Reading the interface between a nanobody and an acyl-CoA thioesterase

One tryptophan gives this site its character: its backbone offers hydrogen bonds along a strand, while its side chain helps line a hydrophobic pocket beside a helix. It belongs to the target, an acyl-CoA thioesterase from Alphaproteobacteria, and the binder is a nanobody (VHH). All structures and binding outcomes here are computed rather than measured.

Target sequence: MTALATSFETAFLHTQAVEEDDIDFMGHVNNLVYLRWAGEMAERHWQAVASDDLQAAGLWVVLRHEIDYLRELKRGEEVELRTWVDPVKGVRCPRHVDIRKAGADKPSARVLTTWTFIDAETHRPKRLPPEMKALFGM

Starting nanobody: QVQLQESGGGLVQPGGSLRLSCAASGDVVKIKRMGWYRQSPGKQRELVATITSSGFIDHVYSVKGRFTISRENAKNAWYLQMNSLKPEDTGVYYCHAVVSRSSHSWGQGTQVTVSS

This is the structural model for those sequences.
Amino acid sequence: MTALATSFETAFLHTQAVEEDDIDFMGHVNNLVYLRWAGEMAERHWQAVASDDLQAAGLWVVLRHEIDYLRELKRGEEVELRTWVDPVKGVRCPRHVDIRKAGADKPSARVLTTWTFIDAETHRPKRLPPEMKALFGM
Amino acid sequence: QVQLQESGGGLVQPGGSLRLSCAASGDVVKIKRMGWYRQSPGKQRELVATITSSGFIDHVYSVKGRFTISRENAKNAWYLQMNSLKPEDTGVYYCHAVVSRSSHSWGQGTQVTVSS
Repeated sequence: MTALATSFETAFLHTQAVEEDDIDFMGHVNNLVYLRWAGEMAERHWQAVASDDLQAAGLWVVLRHEIDYLRELKRGEEVELRTWVDPVKGVRCPRHVDIRKAGADKPSARVLTTWTFIDAETHRPKRLPPEMKALFGM
Repeated sequence: QVQLQESGGGLVQPGGSLRLSCAASGDVVKIKRMGWYRQSPGKQRELVATITSSGFIDHVYSVKGRFTISRENAKNAWYLQMNSLKPEDTGVYYCHAVVSRSSHSWGQGTQVTVSS
């Protein structure tokens, strides 16, 4: 069982191009697109490490987004997206996403999203299954 | 292709509740993300809530705690439970399916009116 990534240096990496649908009328990546990309990274990372049974056990709900918009991204640029998690704090599961132009030393955006895991039917917070605790190194 | 049909809109008093339904047909297994949007007259269509095929949910701040997006896989249906409704929630509500970055589908919308 592979654990979730816990640092920038060991982050789960995905690379993609900026697409036309990502671009606003000024030719730069729309600010709301960064949040969409961050959610997609959470999804990719979870799907890569969680079993089918664990993925079916519940749902992830956003409690809070915090985002820094630092540098613009332009049409046609390649983007490196890195995601990792902090230790779980009760029902709160903090996740980082670093978004940058491929090869850049500095990010274009940094996203911190606080997620919580809930029961798929009752929508109440769910005790973490043993398999899930292991993914967080707990 | 994915086809979407909304239902469940109507007239309701402030503080009341409604449940919107979105039935999907066609290539429904390809849906990666389903969203609810709303549009008041003269305003831009705005996001209300999203749920991905892998179970990742986000609600916009203005509806958090009052609205809940959900899905019923057996029926290829998605829902928006709307509680504690306010006049500012009035608008046409649309479901929106994303299959890929270039493949999206919209329903025709259902009217929600919150008025005394």

Numbering runs sequentially along each chain, with no antibody scheme. The tryptophan is target W60. In the starting model, nanobody CDR2 residues G55 and I57 pair backbone to backbone with its strand, and F56 between them occupies the pocket formed by target A42, E43, W46, W60 and W115. In CDR3, R101 reaches target E19 and D22. Each design is made from the best so far, called the parent, and substitutions always refer to the nanobody.

The first design, F56->L + I57->L, scores far below the parent. The original side chains fill the pocket and rest against target L59 and V61, respectively. Leucine keeps both positions hydrophobic, yet the variant has no reliably modelled pose, and the effects of the two changes cannot be separated.

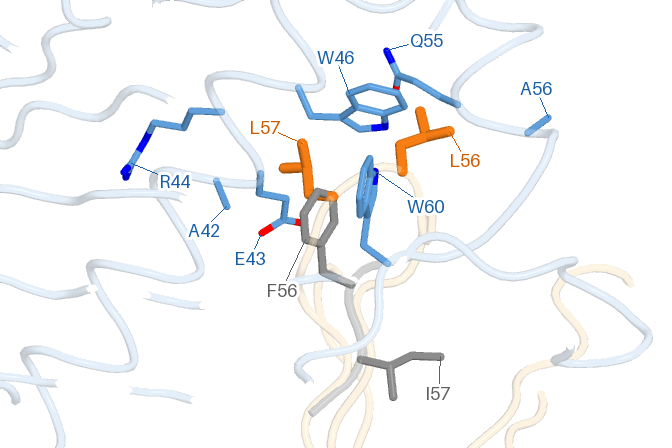
F56->L + I57->L laid onto the parent's pose near target E43, W46 and W60, with old side chains gray, new ones orange and target residues blue. In every panel, a dashed line is a polar contact in that particular model; the description keeps to bonds found in a majority of the models.

I57->L + R101->N is predicted to weaken binding greatly. It moves the branch point of the side chain lying on the target strand and removes the charge that pairs with target D22. Either could matter, but the placement is too uncertain to show new contacts.

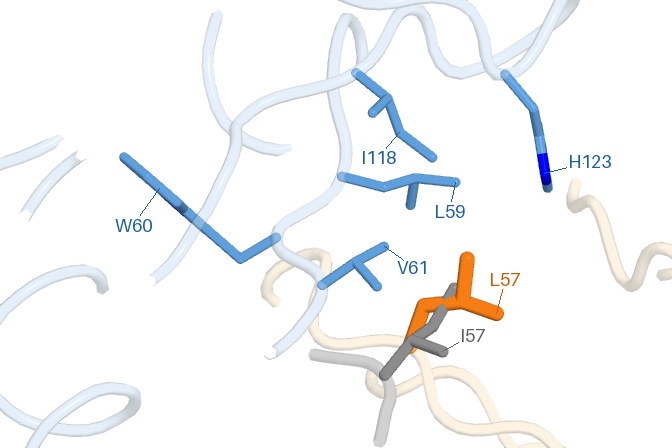
I57->L beside target L59, W60 and V61.

S102->Y, in CDR3, underperforms badly in silico. The serine has no consistent contact with the target, so lost interactions do not explain this. A large ring may crowd the interface or reshape the loop, though there is no dependable pose to check.

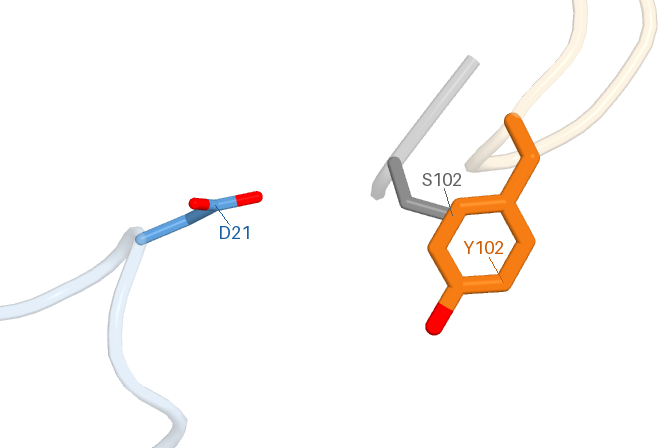
S102->Y with target D21.

With K32->H + G55->M, the nanobody is expected to be a much weaker binder. K32 in CDR1 only grazes target E43, while G55 makes a backbone hydrogen bond to target W60. The variant cannot be placed with confidence, which leaves the cause open.

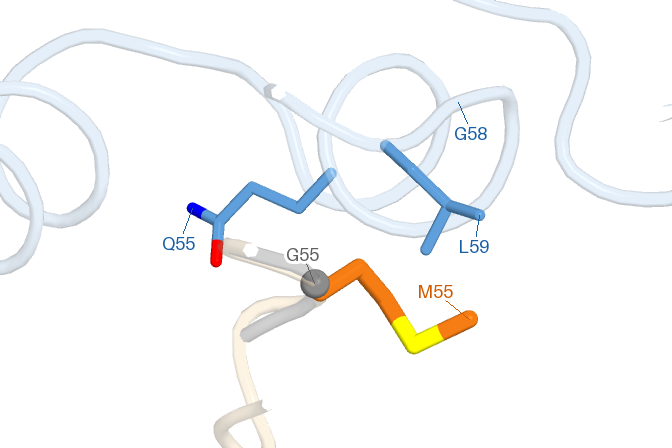
G55->M near target Q55, G58 and L59.

F56->G + I57->S is predicted to destabilize the complex severely. Glycine leaves nothing to fill the pocket, and serine offers a small polar group where isoleucine covered target L59 and V61. Losing so much hydrophobic surface plausibly explains why no convincing pose emerges.

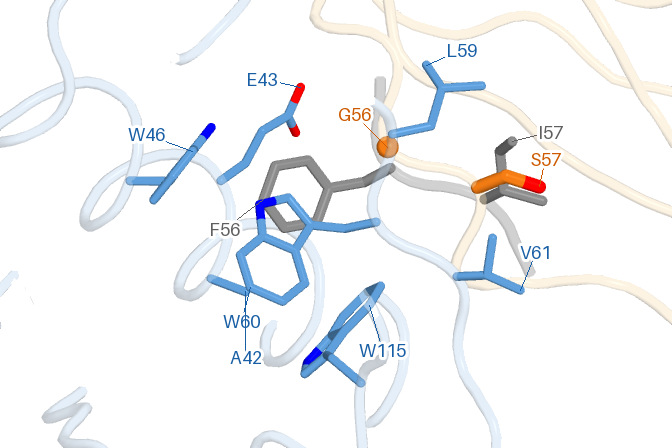
F56->G + I57->S laid onto the parent's pose, with target W46, L59, W60, V61 and W115.

S54->G + F56->L outperforms the parent in silico and takes its place. L56 touches the same pocket residues as the phenylalanine did. S54 had hydrogen-bonded to target E43 and leaned on Q47; G54 instead bonds through its backbone to target E43 and W46. Its neighbour S53 gains hydrogen bonds to target E43 and Q47, while R101 gains one to the backbone of target A17 and no longer sits near the like charge of target R36.

Smaller residues may let CDR2 settle more closely against the helix. Neither substitution can take the credit alone, and since F56->L also appears in the first design, the accompanying change evidently matters.

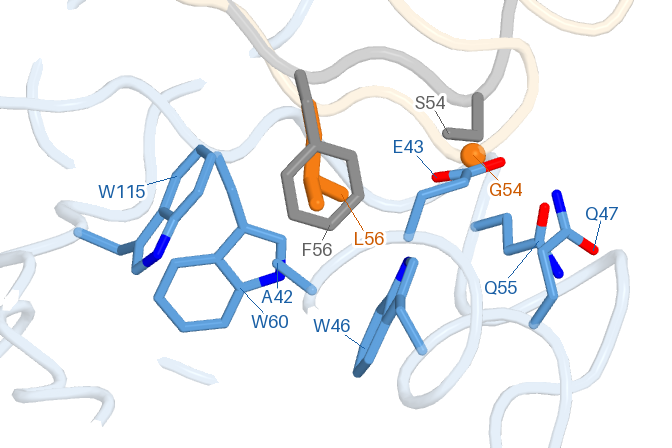
S54->G + F56->L among target E43, W46, Q47, W60 and W115.

On this new parent, G54->H + R101->S is predicted to weaken binding sharply. Histidine adds bulk where the glycine backbone meets the target helix, and serine cannot keep the arginine's salt bridges to target E19 and D22. Both are plausible costs, but no trustworthy pose distinguishes them.

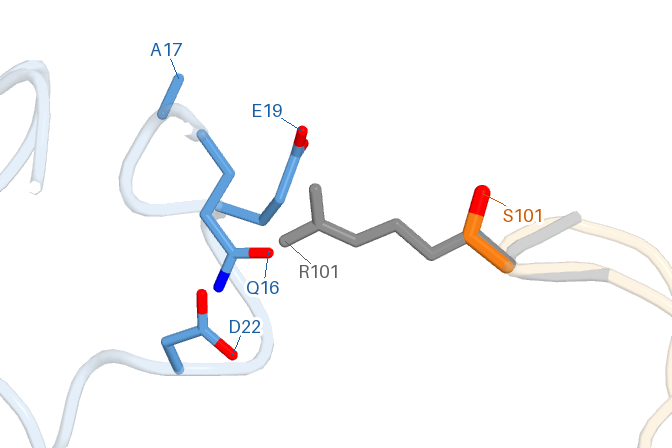
R101->S laid onto the parent's pose, with target Q16, A17, E19 and D22.

V98->R + R101->N is predicted to stabilize the complex, and both substitutions are carried forward. V98 had no lasting target contact, whereas R98 forms a salt bridge with target E40 and lies against target R36, despite their like charges. N101 gives up the arginine's salt bridges but keeps the hydrogen bond to the backbone of target A17 and rests on Q16. Nearby, S102 now touches target E19, and H104 hydrogen-bonds to target D21.

In effect, the positive charge of CDR3 moves to another acidic partner, and nanobody R33 loses its own salt bridge to target E40. The gain may come from this broader set of CDR3 contacts, and it belongs to the pair.

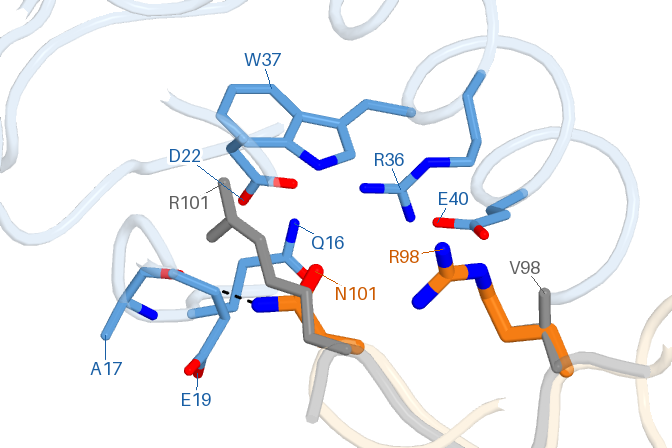
V98->R + R101->N with the old binder laid onto the new pose, near target Q16, E19, D22, R36 and E40.

R33->F, in CDR1, scores above the parent and is kept. With its salt bridge gone, the arginine was left lying against target R36. Phenylalanine instead contacts target E40 and E43. A ring can cover the aliphatic parts of glutamate side chains, and removing a positive charge near target R36 may also help. The mechanism is an inference, but this gain does trace to a single substitution.

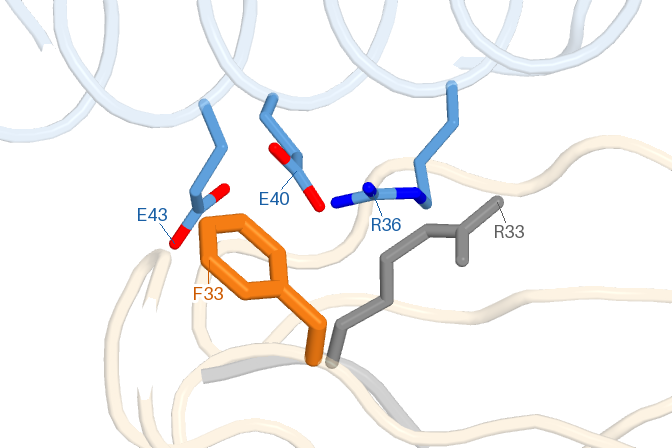
R33->F beside target R36, E40 and E43.

I57->M scores about level with the parent, so isoleucine stays. Methionine touches the same target residues, L59 and V61, and preserves the backbone hydrogen bonds to target W60 and V62. A flexible hydrophobic chain apparently covers this patch about as well.

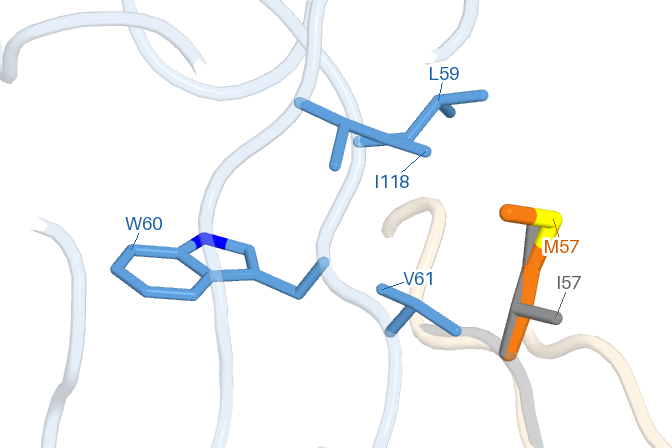
I57->M with target L59, W60, V61 and I118.

L56->V is expected to make a far weaker binder. Leucine reaches into the pocket lined by target W46, W60 and W115, while valine is shorter and branches next to the backbone. It probably leaves the pocket underfilled, although the variant gives no reliable pose. Hydrophobicity alone seems insufficient here.

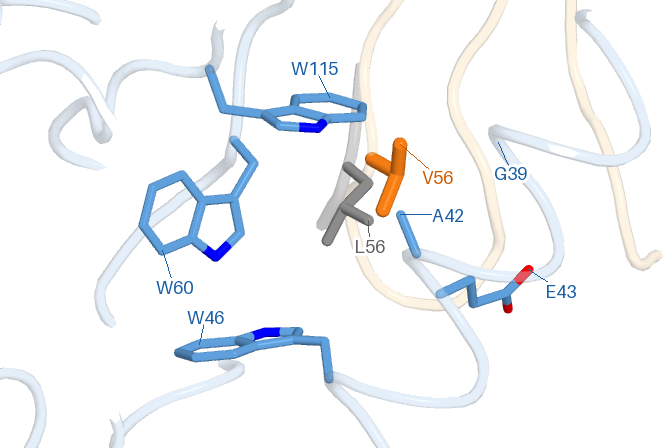
L56->V among target A42, E43, W46, W60 and W115.

L56->F + I57->M underperforms the parent by a wide margin in silico. Both positions keep their target partners, but the surroundings shift. G54 loses its hydrogen bond to target W46, R98 loses its salt bridge to target E40, and F33 trades target E43 for R36. Framework L47 also picks up target L32.

Because I57->M alone makes little difference, suspicion falls on the phenylalanine, at least in this combination. The larger ring may fit the pocket only by nudging the rest of the nanobody out of position.

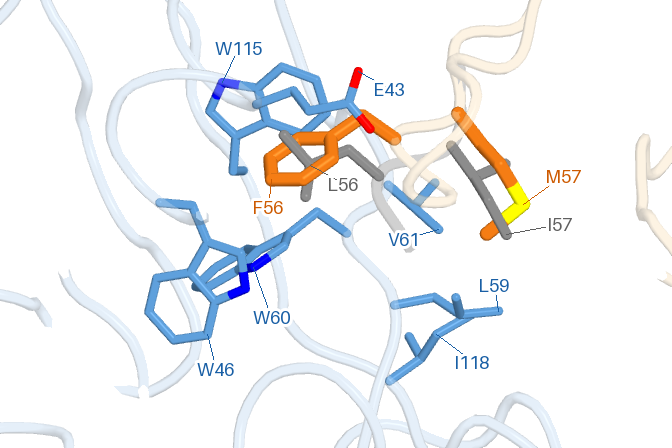
L56->F + I57->M with target W46, L59, W60, V61 and W115.

T52->I + L56->Y is predicted to destabilize the complex greatly. Isoleucine lacks the hydroxyl that lets threonine hydrogen-bond to target E43, and tyrosine brings a large ring with a polar tip to a mostly nonpolar pocket. With the pose uncertain, either or both could be responsible.

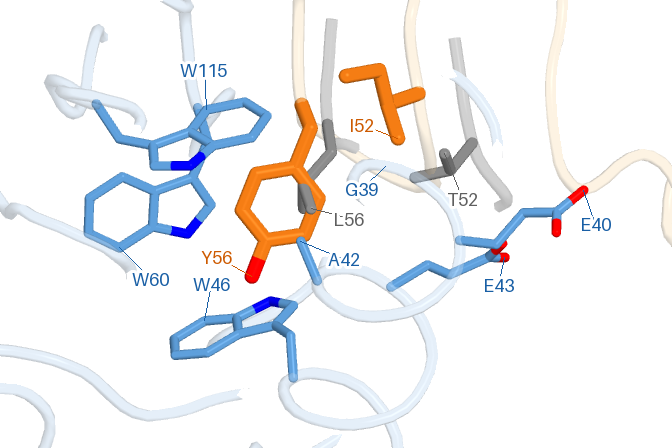
T52->I + L56->Y near target E40, E43, W46, W60 and W115.

L56->H + R98->Y scores far below the parent. Histidine is more polar than the leucine it replaces in the pocket, and tyrosine cannot form the salt bridge to target E40. These explanations rest on the parent's contacts, as the variant has no well-defined placement.

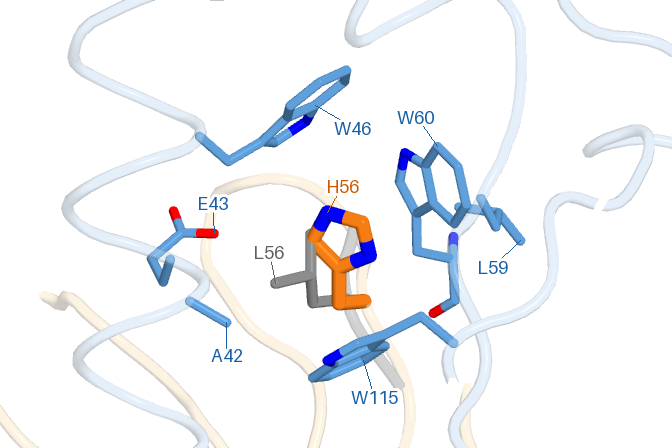
L56->H laid onto the parent's pose, among target A42, E43, W46, W60 and W115.

L56->F + R98->V restores two starting residues and is predicted to weaken binding by a large margin. F56 occupies the pocket, and V98 touches target R36 but has no charge for target E40. Once again G54 loses its bond to target W46, F33 moves from target E43 to R36, and L47 meets target L32. N101 also loses a hydrogen bond to target Q16, while H104 gains packing against target D21. The repeated shift suggests that F56 alters the pose, though its cost cannot be separated from that of losing R98.

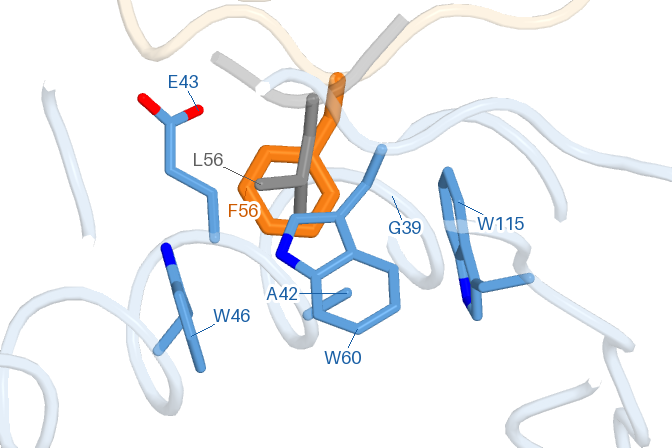
L56->F with target A42, E43, W46, W60 and W115.

T52->R + G54->I underperforms heavily in silico. The parent's small residues both hydrogen-bond to target E43, with G54 also reaching target W46. Arginine might seem a natural partner for glutamate, but the two bulky replacements probably crowd this close approach, and no credible pose results.

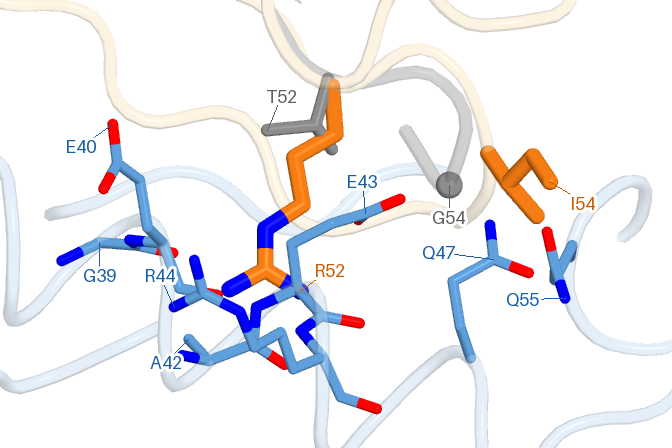
T52->R + G54->I laid onto the parent's pose, near target E40, E43, R44 and Q47.

G55->Y leaves predicted binding essentially unchanged, and the parent stays. Tyrosine keeps the backbone hydrogen bond to target W60 and adds contact with target A56 and L59, without a clear benefit. This position has room for a large side chain, so bulk alone is an unlikely explanation for the earlier K32->H + G55->M result.

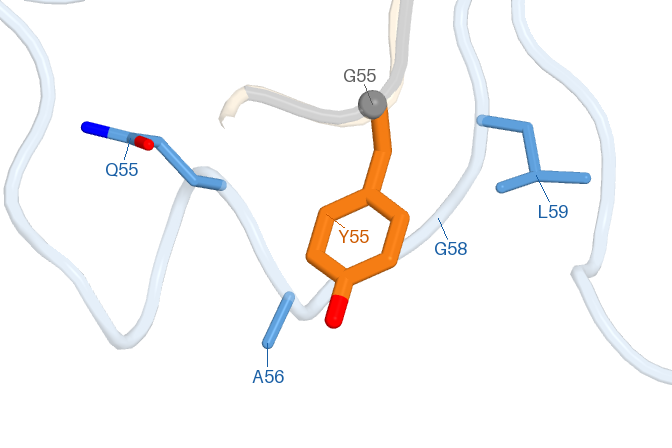
G55->Y beside target Q55, A56, G58 and L59.

The best design overall carries R33->F + S54->G + F56->L + V98->R + R101->N. It scores far above the starting nanobody, and its interface is modelled with confidence.

Final nanobody: QVQLQESGGGLVQPGGSLRLSCAASGDVVKIKFMGWYRQSPGKQRELVATITSGGLIDHVYSVKGRFTISRENAKNAWYLQMNSLKPEDTGVYYCHARVSNSSHSWGQGTQVTVSS

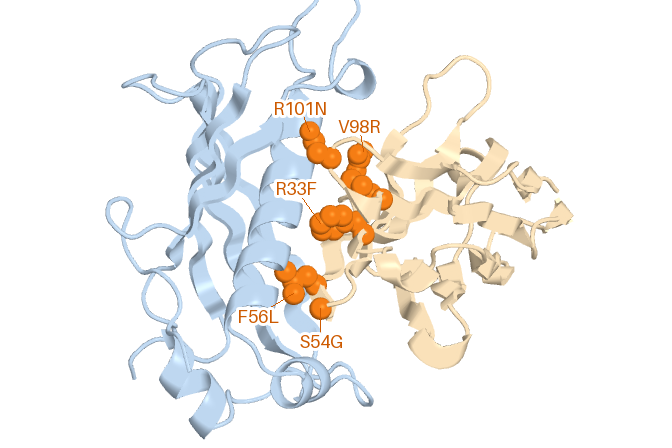
The whole final complex, with the target pale blue, the nanobody pale orange and side chains that differ from the start as orange spheres.

The predictions favor a binder whose CDR2 pairs with the target strand at W60 and V62, through the backbone of positions 55 and 57, and puts leucine 56 into the tryptophan-lined pocket. Position 57 suits isoleucine or methionine, and position 55 accepts glycine or tyrosine. Nanobody D58 extends this edge to target V62 and H65, and framework K64 bonds to the backbone of target V62 and L63, though neither is varied here.

Against the target helix, the models favor small residues, T52, S53 and G54, for hydrogen bonds around target E43, along with F33 for packing and R98 to pair with target E40. Alongside R98, the polar CDR3 residues N101, S102 and H104 meet target Q16, A17, E19 and D21.

The predictions argue most directly against valine at binder position 56 and tyrosine at 102. On the weaker evidence of paired substitutions, they also disfavor glycine or a return to aromatic rings at 56, leucine or serine at 57, bulky side chains at 52 and 54, and giving up the positive charge at 98.